The starting design was a nanobody that sat against a largely helical patch of an HMA domain-containing protein from Alphaproteobacteria, using all three CDR loops and one face of its framework.

Target sequence: MQKQLFGAALALGLAAAPRVALASDSSTVILDVHHAGCVLCGPIIKSSLLHVPGVNSVAVSQPNGLADVTATIAYDPTQTTPTKLIKVVTNRGYPAEVK

Starting nanobody: QVQLQESGGGLVQAGGSLRLSCAASERTLRNFYVGWYRQAPGKEREFVATISTRGSTYYADSVKGRFTISRDNAKNTVYLQMNSLKPEDTAVYYCAAVILRGLGALEYWGQGTQVTVSS

Backbone model:
């Protein structure tokens, strides 16, 4: 009958384990963050974003010595969104938008 | 106005420890982000550590794992515990306090305390 065929074929079809490692689903957003001219403002922005669940990394740069910073954020889109990340910094008094 | 006074600096052998204090007068630090910067001769001022109003901490990579920032709101003081000190940690250490208000920030600085790490 087909017992042998079912057992062997179904077992080999379970090569799904490699796809599970796709937990590296990471997105990147760049925010322009304003009014960040104080000495601790860059660190405050970076720390605030790093504490958001789902954020994997934050790089903050402050071009031209101006009061604006650029935050480059790698995040898990199943846990957070650019809108939530913007709200984190705007709740601290830093206007922000996606670049 | 806020006046910040650093203390606890000094001369220490490499591998040693120091604890810096940043005490405020006339106003509570409770609503301030507080942090430490350092400046070695001929170099630009470098971020060291910060602590949020709620106690969340953030460190420069060069000190992470060796330095610990903490706050005691009852004593109106922020501390920097510096362990495993290296000659490269030699600098004047400055306390800074920042309060975020509306669309801006107010910042205050201490006068600095010297830390010297001998080999």
């Amino acid at each position: 009958m087909q017992k042998q065929l079912f057992g062997a074929a179904l077992a080999l079809g379970l090569a799904a384990a490699p796809r599970v490692a796709l937990a590296s689903d990471s997105s990147t957003v760049i925010l322009d963050v304003h009014h960040a001219g104080c000495v601790l403002c860059g660190p405050i922005i970076k720390s605030s974003l790093l504490h958001v669940p789902g954020v994997n990394s934050v790089a903050v740069s402050q071009p031209n010595g101006l009061a604006d910073v650029t935050a480059t954020i790698a995040y898990d889109p199943t846990q957070t969104t650019p809108t939530k990340l913007i709200k984190v910094v705007t709740n601290r008094g830093y206007p922000a938008e996606v670049k | 106005q806020v006046q910040l006074q650093e203390s606890g600096g000094g001369l220490v052998q490499a591998g040693g420890s120091l604890r810096l204090s940043c005490a405020a007068s006339e106003r509570t630090l409770r609503n301030f982000y507080v942090g430490w910067y350092r400046q070695a001769p001929g170099k630009e001022r470098e971020f060291v550590a910060t602590i949020s109003t709620r106690g969340s901490t953030y460190y420069a990579d060069s000190v992470k794992g060796r330095f610990t920032i903490s706050r005691d709101n009852a004593k109106n003081t922020v501390y920097l515990q510096m362990n495993s000190l290296k000659p490269e940690d030699t600098a004047v250490y400055y306390c800074a306090a920042v309060i975020l208000r509306g669309l801006g920030a107010l910042e205050y600085w201490g006068q600095g305390t010297q830390v010297t790490v001998s080999s």

Residues are numbered sequentially along each chain, not by an antibody scheme. All structures were modelled, and every effect on binding described here came from a computed score of the interface rather than from an experiment.

The target's C38, V39 and L40 lay at the centre of the site. From the binder's framework, Y37 touched V39 and L40 and hydrogen-bonded to the V39 backbone, F47 rested on target L40 and P43, and W109 met target V39. In CDR3, V98 lay against target C38 and L40, A105 met C38, and E107 touched C38 and V39 while hydrogen-bonding to the V39 backbone. The binder's L100 reached across to target I44, R92 and Y94. In CDR1, Y33 leaned on target I44 and hydrogen-bonded to R92. In CDR2, Y58 lay along target K46, S47 and L50, with a hydrogen bond to K46.

Each mutant was made from, and compared with, the best design up to that point, called the parent sequence.

The mutation V98→W in CDR3 was predicted to be severely damaging. Valine had fitted against target C38 and L40, whereas the tryptophan mutant could not be placed on the target with confidence. The much larger indole ring probably had no room in the middle of the interface, and valine was retained.

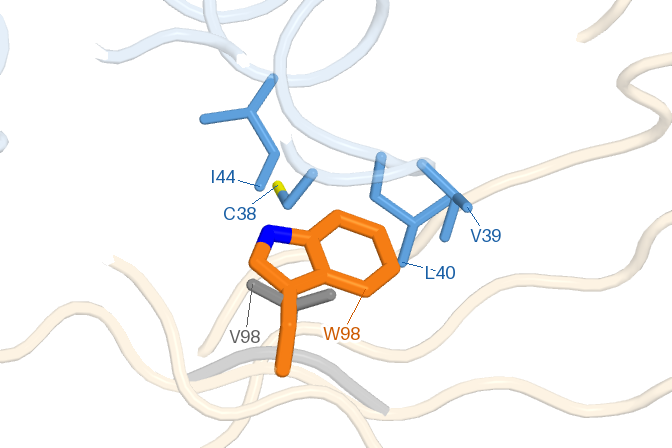
The binder's V98→W is shown with the old side chain in gray, the new one in orange and target C38, V39, L40 and I44 in blue, with the mutant laid onto the parent's pose. Throughout, dashed lines are the polar contacts of just the one model drawn; some don't hold up in repeat predictions, and the text doesn't count them.

T57→S in CDR2 was predicted to be tolerated, scoring about the same. Threonine had only grazed target S47 and H51, and serine still grazed H51. The mutation kept the hydroxyl and removed a methyl group that apparently did little at this edge of the site. The parent sequence was unchanged.

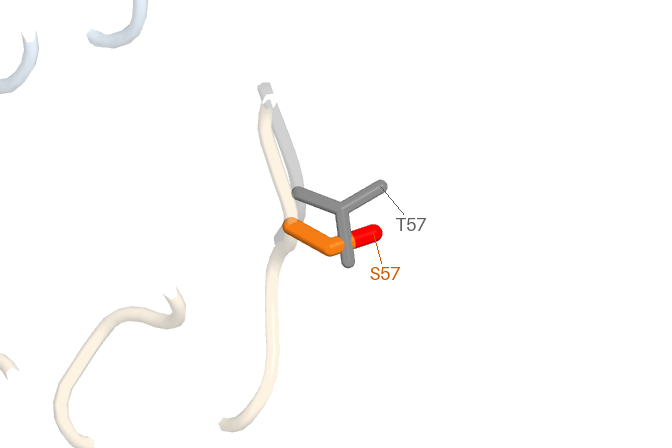
The binder's T57→S is shown, with no target residue near enough to be drawn.

With T53→P + A105→P, predicted affinity rose. Position 53 in CDR2 had no lasting contact with the target before or after. In CDR3, alanine had touched only target C38, while proline reached C41 as well. The binder also gained a contact from framework R45 to target V39 and a hydrogen bond from E107 to the target's L40 backbone. Proline adds nonpolar surface and restricts the backbone, which may have seated CDR3 better, although the two mutations were not tested separately. Both entered the parent sequence.

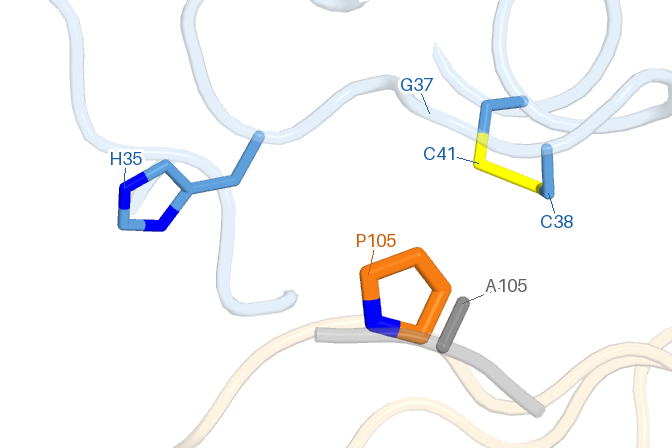
The binder's A105→P is shown beside target H35, G37, C38 and C41.

The P105→E mutant was less likely to bind, by the model. Glutamate kept the contact with target C38 but lost C41, and the recently gained contacts of binder R45 and E107 disappeared. This supported a role for P105 in the preceding improvement: a compact ring probably suited the two cysteines better than a flexible, charged chain. Proline stayed.

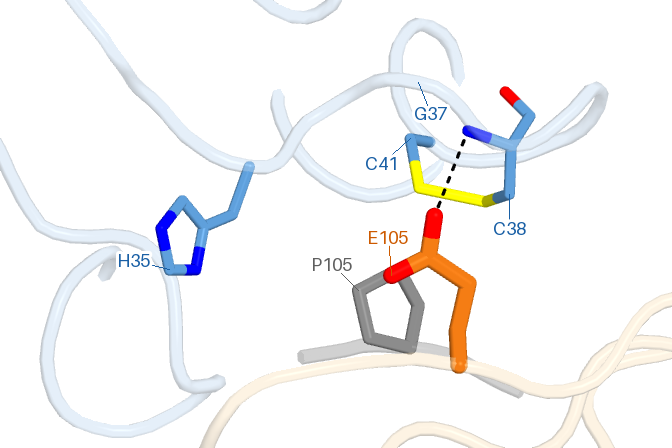
The binder's P105→E is shown beside target H35, G37, C38 and C41.

Y58→P in CDR2 was inferior by the score and was not kept. Tyrosine had spanned target K46, S47 and L50 and hydrogen-bonded to K46, while proline reached only S47. The bond from binder E107 to the target's L40 backbone was also lost. Proline was presumably too short to cover this stretch of helix, and may have strained the binder's own strand.

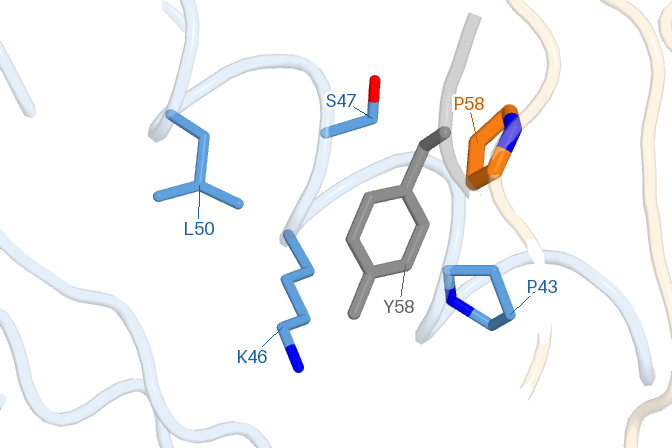
The binder's Y58→P is shown against target P43, K46, S47 and L50.

For Y33→D + I99→L + G102→P, predicted affinity rose sharply. Aspartate at 33 still touched target I44, and it replaced tyrosine's hydrogen bond to target R92 with a salt bridge. In CDR3, position 99 made no lasting contact either way, and the new P102 just brushed target H35. The backbone of binder T57 gained a hydrogen bond to target H51. Pairing a carboxylate with the arginine was the most visible explanation, but a stiffer CDR3 could also have contributed. All three mutations were carried forward.

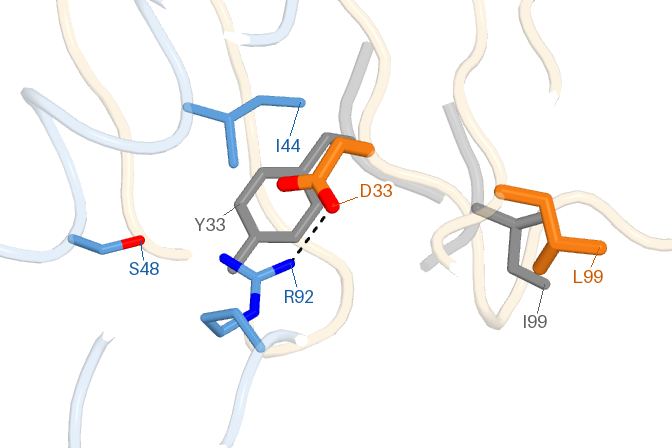
The binder's Y33→D and I99→L are shown with target I44, S48 and R92.

G35→M + V98→Y was predicted to be strongly damaging. Glycine had scarcely reached target L40, while methionine pressed on L40 and I44. Tyrosine kept the contacts valine now made with target C38, L40 and I44, and added C41. However, binder Y37 and R45 lost their packing against target V39, and binder F47 lost target L40. The added bulk seemed to prop the target away from the framework, a reminder that new contacts can displace existing ones. Neither mutation was kept.

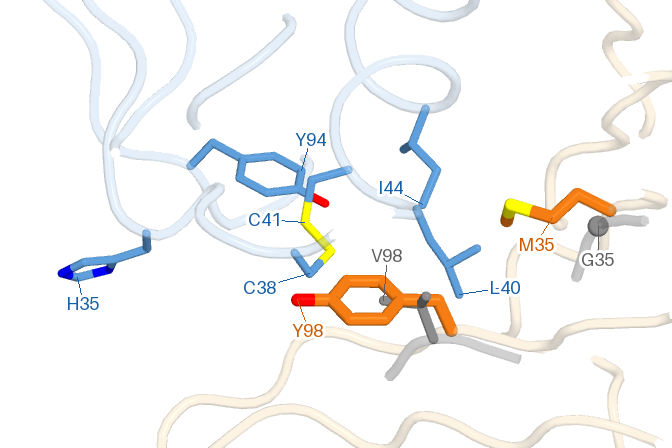
The binder's V98→Y and G35→M are shown among target H35, C38, L40, C41, I44 and Y94.

By the model, T50→K + G104→Y was far less likely to bind, and it was discarded. Binder T50 had lain just within reach of target L40, P43 and I44, and G104 had skimmed target H35. The mutant had no reliable docked arrangement. A long, charged lysine would plausibly fit poorly against that nonpolar patch, though replacing glycine could also have disturbed CDR3.

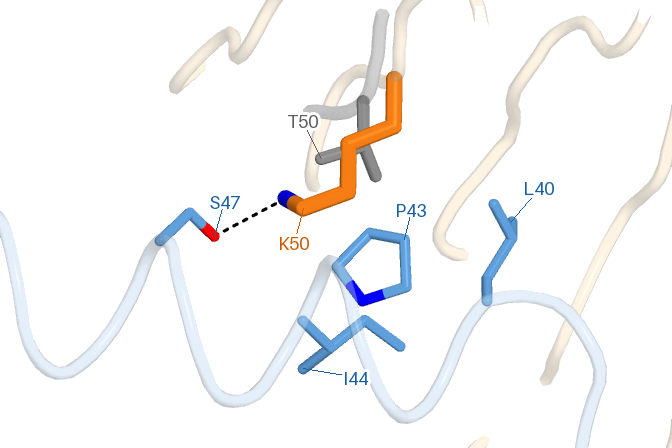
The binder's T50→K is shown near target L40, P43, I44 and S47.

Y58→F + L100→K was far inferior by the score. Phenylalanine preserved the packing along target K46, S47 and L50, but lacked the hydroxyl and lost the hydrogen bond to K46. Leucine at 100 had touched target R92 and Y94, whereas lysine kept only R92, bringing two positive charges together. Either change could have accounted for the decline, and the parent sequence kept Y58 and L100.

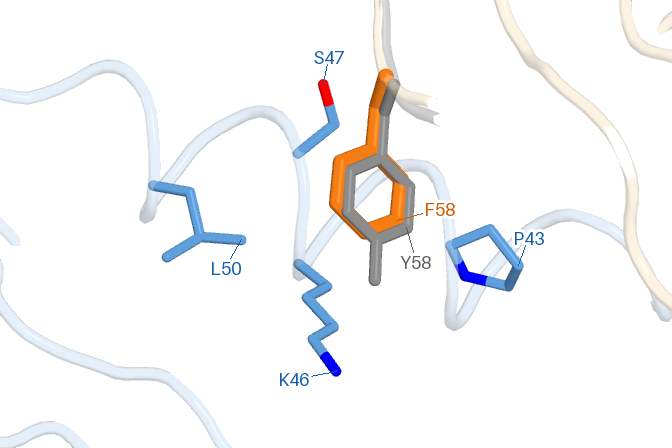
The binder's Y58→F is shown against target P43, K46, S47 and L50.

With P53→E + T57→N in CDR2, predicted affinity fell steeply. Position 53 only grazed target R92 before and after, so the new acid made no salt bridge. Position 57 lost its backbone hydrogen bond to target H51 and merely brushed S47 and H51. Binder T50 gained contact with target I44, but binder R45, S56 and V98 lost their hold on target V39, H51 and I44, respectively. A change in the shape of CDR2 may have unsettled the wider interface. The mutant was set aside.

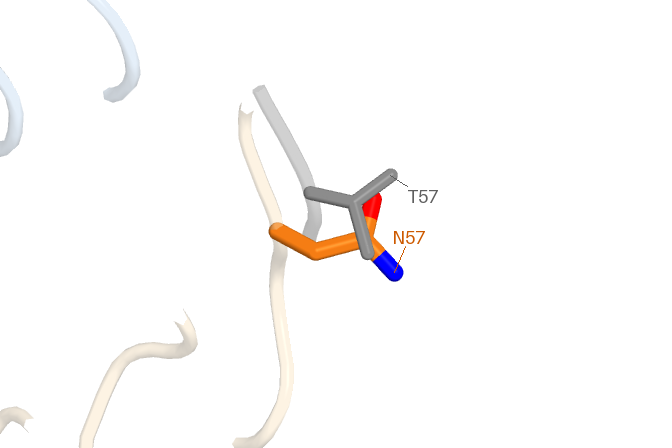
The binder's T57→N is shown, with no target residue near enough to be drawn.

T50→V + Y58→R + L100→W was predicted to be highly damaging and was not adopted. In the parent sequence, T50 had bordered target L40, P43 and I44, Y58 had bonded to target K46, and L100 had rested on target R92 and Y94. The mutant's placement was too uncertain for contacts to explain the result. Arginine facing a lysine, or excess bulk at 100, were possible causes.

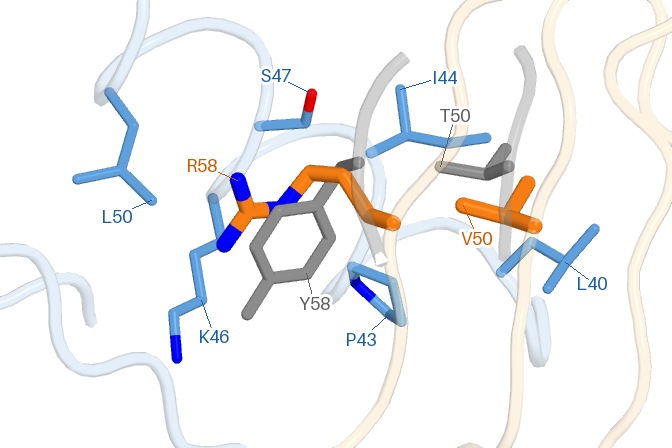
The binder's Y58→R and T50→V are shown with target L40, P43, I44, K46, S47 and L50.

The D33→E + T50→D + P105→L mutant was much less likely to bind, by the model, which found no dependable orientation for it. The mutations lengthened the acid paired with target R92, put a charge near target L40, P43 and I44, and removed the ring lying on target C38 and C41. Their effects could not be separated, so this did not show whether glutamate alone could serve at 33. The parent sequence stood.

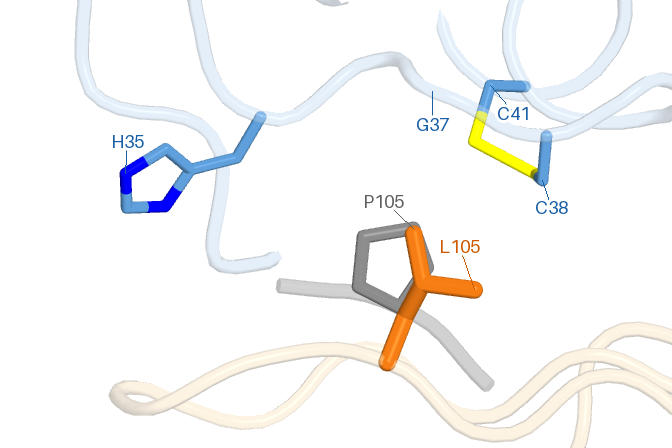
The binder's P105→L is shown with target H35, G37, C38 and C41, with the mutant laid onto the parent's pose.

Y58→A + V98→L brought a large fall in predicted affinity. Alanine gave up tyrosine's hydrogen bond and packing, leaving only a faint touch on target S47. Leucine kept target C38 and L40 but exchanged I44 for C41. Although binder A96 gained target L40, binder S56 and T57 lost their links to target H51, and L100 lost target R92. The result agreed with the single mutants that had shrunk 58 or enlarged 98, and neither mutation was retained.

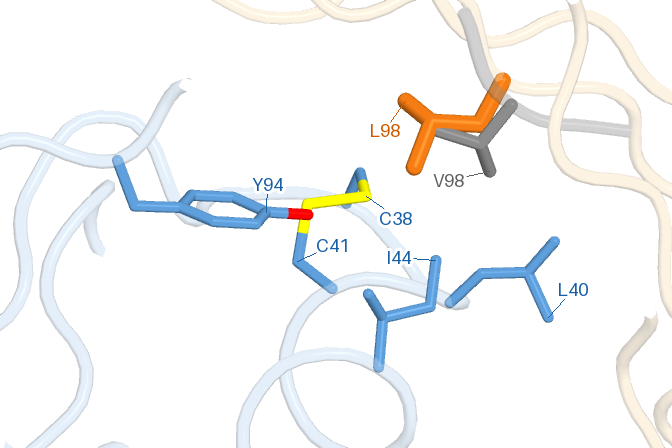
The binder's V98→L is shown among target C38, L40, C41, I44 and Y94.

By the score, D33→L + G104→Y was greatly inferior. Leucine touched target L40 and I44 but could not form the salt bridge to R92, and position 104 lost its slight contact with target H35. The binder shifted on the target: its T50 and Y58 gained contacts around target I44, while its Y37 and R45 lost packing against target V39 and its S56 left target H51. Extra nonpolar contact apparently did not make up for what was lost, so the parent sequence remained.

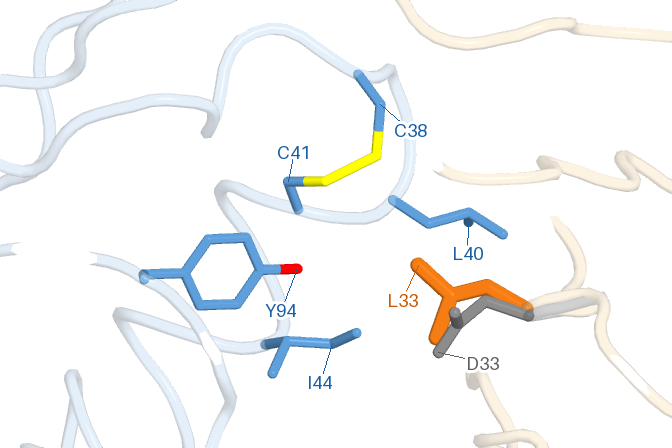
The binder's D33→L is shown with target C38, L40, C41, I44 and Y94, with the parent laid onto the new pose.

D33→Y + P53→T + L103→G was predicted to be very damaging. Tyrosine kept target I44 but made no bond to R92. Position 53 lost its glancing contact with target R92, and position 103 still skimmed target H35. Binder A96 gained target L40, but CDR2 lost its links to target H51 and L50. The missing salt bridge was a likely contributor, perhaps alongside more flexible loops. None of these mutations went forward.

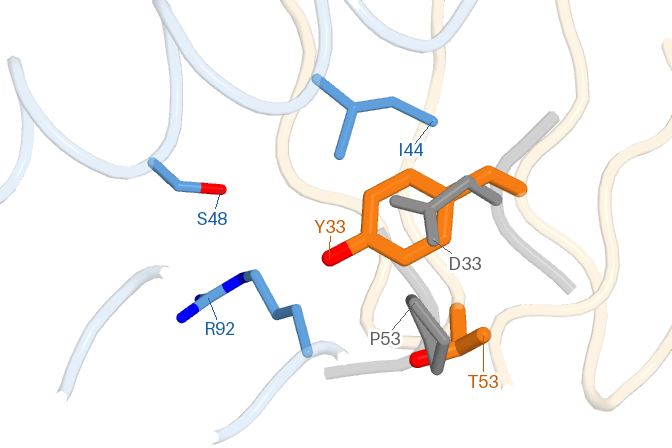
The binder's D33→Y and P53→T are shown with target I44, S48 and R92.

For Y58→N + E107→R, predicted affinity dropped heavily, and the mutant was rejected. No trustworthy complex emerged. Binder E107 had touched target C38 and V39 and hydrogen-bonded to the backbone of V39 and L40. A carboxylate can accept bonds from backbone NH groups at the start of a helix, a role that arginine's side chain cannot fill. Removing the aromatic ring from beside target K46, S47 and L50 probably added to the cost.

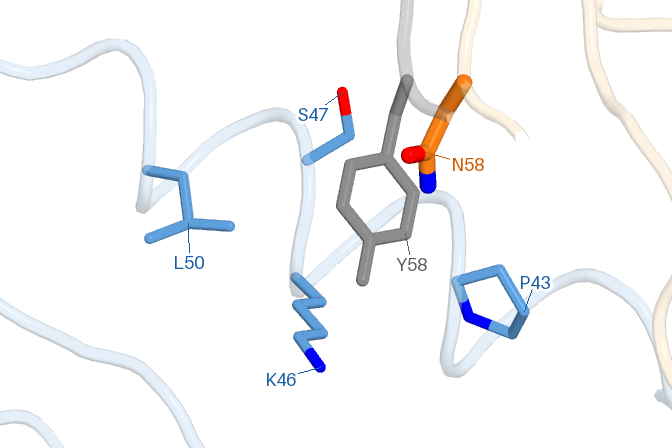
The binder's Y58→N is shown near target P43, K46, S47 and L50.

P53→A + Y58→H + P102→A made binding far less likely, by the model, and left the binder's position uncertain. The prolines had only brushed target R92 and H35, respectively, so any contribution from them was probably through loop shape. Histidine may also have been too short to reproduce tyrosine's contacts with target K46 and L50. The parent sequence was kept.

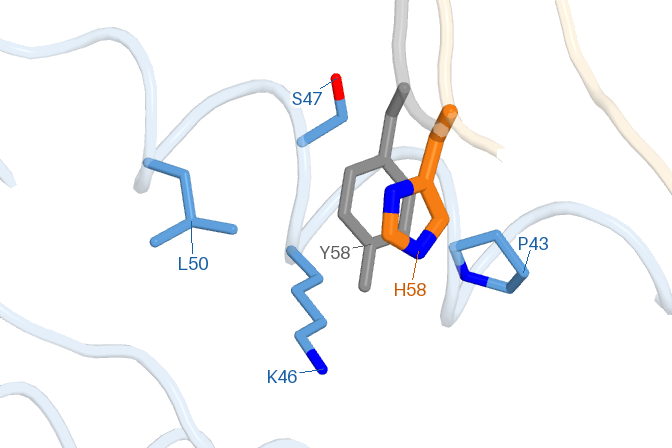
The binder's Y58→H is shown near target P43, K46, S47 and L50.

R30→S in CDR1 was predicted to be advantageous. Neither arginine nor serine made a lasting contact with the target, so the contacts did not explain the gain. S30 joined the parent sequence.

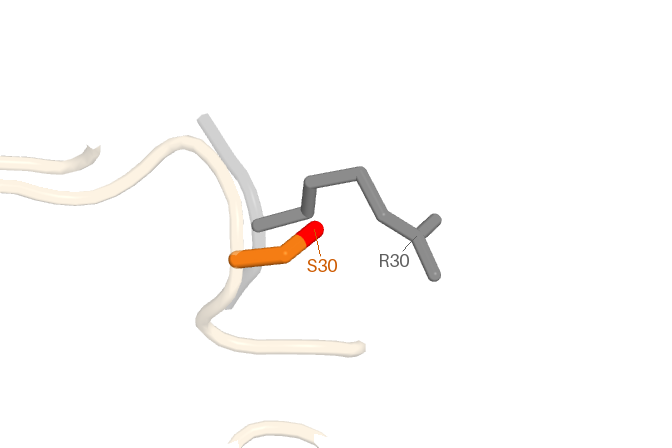
The binder's R30→S is shown, with no target residue near enough to be drawn.

The D33→Y + S56→T mutant was far inferior by the score. Threonine touched target H51 as serine had. Tyrosine kept target I44 but made a hydrogen bond to R92 in place of the salt bridge. Binder A96 and P105 gained contacts with target L40 and H35, respectively, while E107 lost its bond to the target's L40 backbone. With little visible change at 56, the lost charge pair was the likelier cause, though it was not isolated. Neither mutation was adopted.

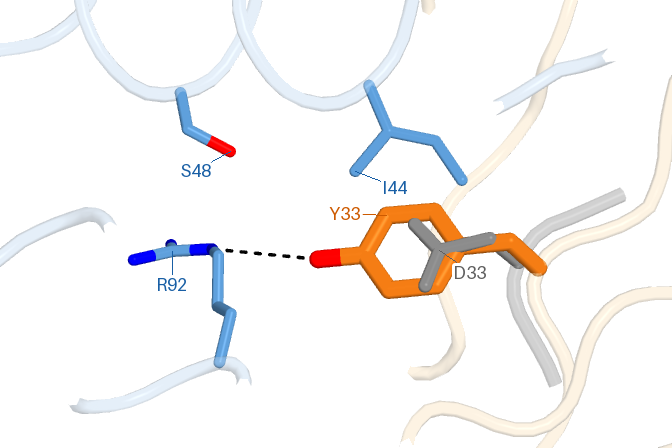
The binder's D33→Y is shown with target I44, S48 and R92.

The best design overall carried R30→S + Y33→D + T53→P + I99→L + G102→P + A105→P. It was far superior to the starting design by the score, and its interface was predicted with confidence.

Final nanobody: QVQLQESGGGLVQAGGSLRLSCAASERTLSNFDVGWYRQAPGKEREFVATISPRGSTYYADSVKGRFTISRDNAKNTVYLQMNSLKPEDTAVYYCAAVLLRPLGPLEYWGQGTQVTVSS

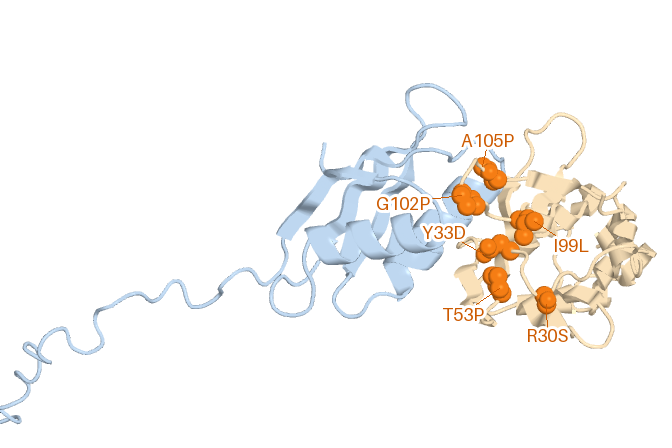
The whole final complex is shown with the target in pale blue, the binder in pale orange and the side chains that differ from the start as orange spheres.

Taken together, the predictions favored a close, mostly nonpolar fit around the target's C38, V39, L40, C41 and I44. The binder supplied it through framework Y37, R45, F47 and W109, a compact valine at 98 and a proline at 105, while leucine at 100 covered target R92 and Y94. Those framework residues were never mutated, so their importance was inferred from contacts alone.

Around that core, the favored binder offered matched polar groups: aspartate at 33 for target R92, tyrosine at 58 with a ring for the target helix and a hydroxyl for K46, and glutamate at 107 for the target's V39 and L40 backbone. Binder S56 met target H51 at the rim. The binder's S30, P53, L99 and P102 made little or no contact, and only S30 was introduced on its own.

The predictions argued most directly against tryptophan at binder position 98, proline at 58 and glutamate at 105. With less certainty, because the mutations came in groups, they favored avoiding any added bulk at 35 or 98, charge at 50, tyrosine at 104, positive residues at 58, 100 or 107, and any replacement of D33 or Y58.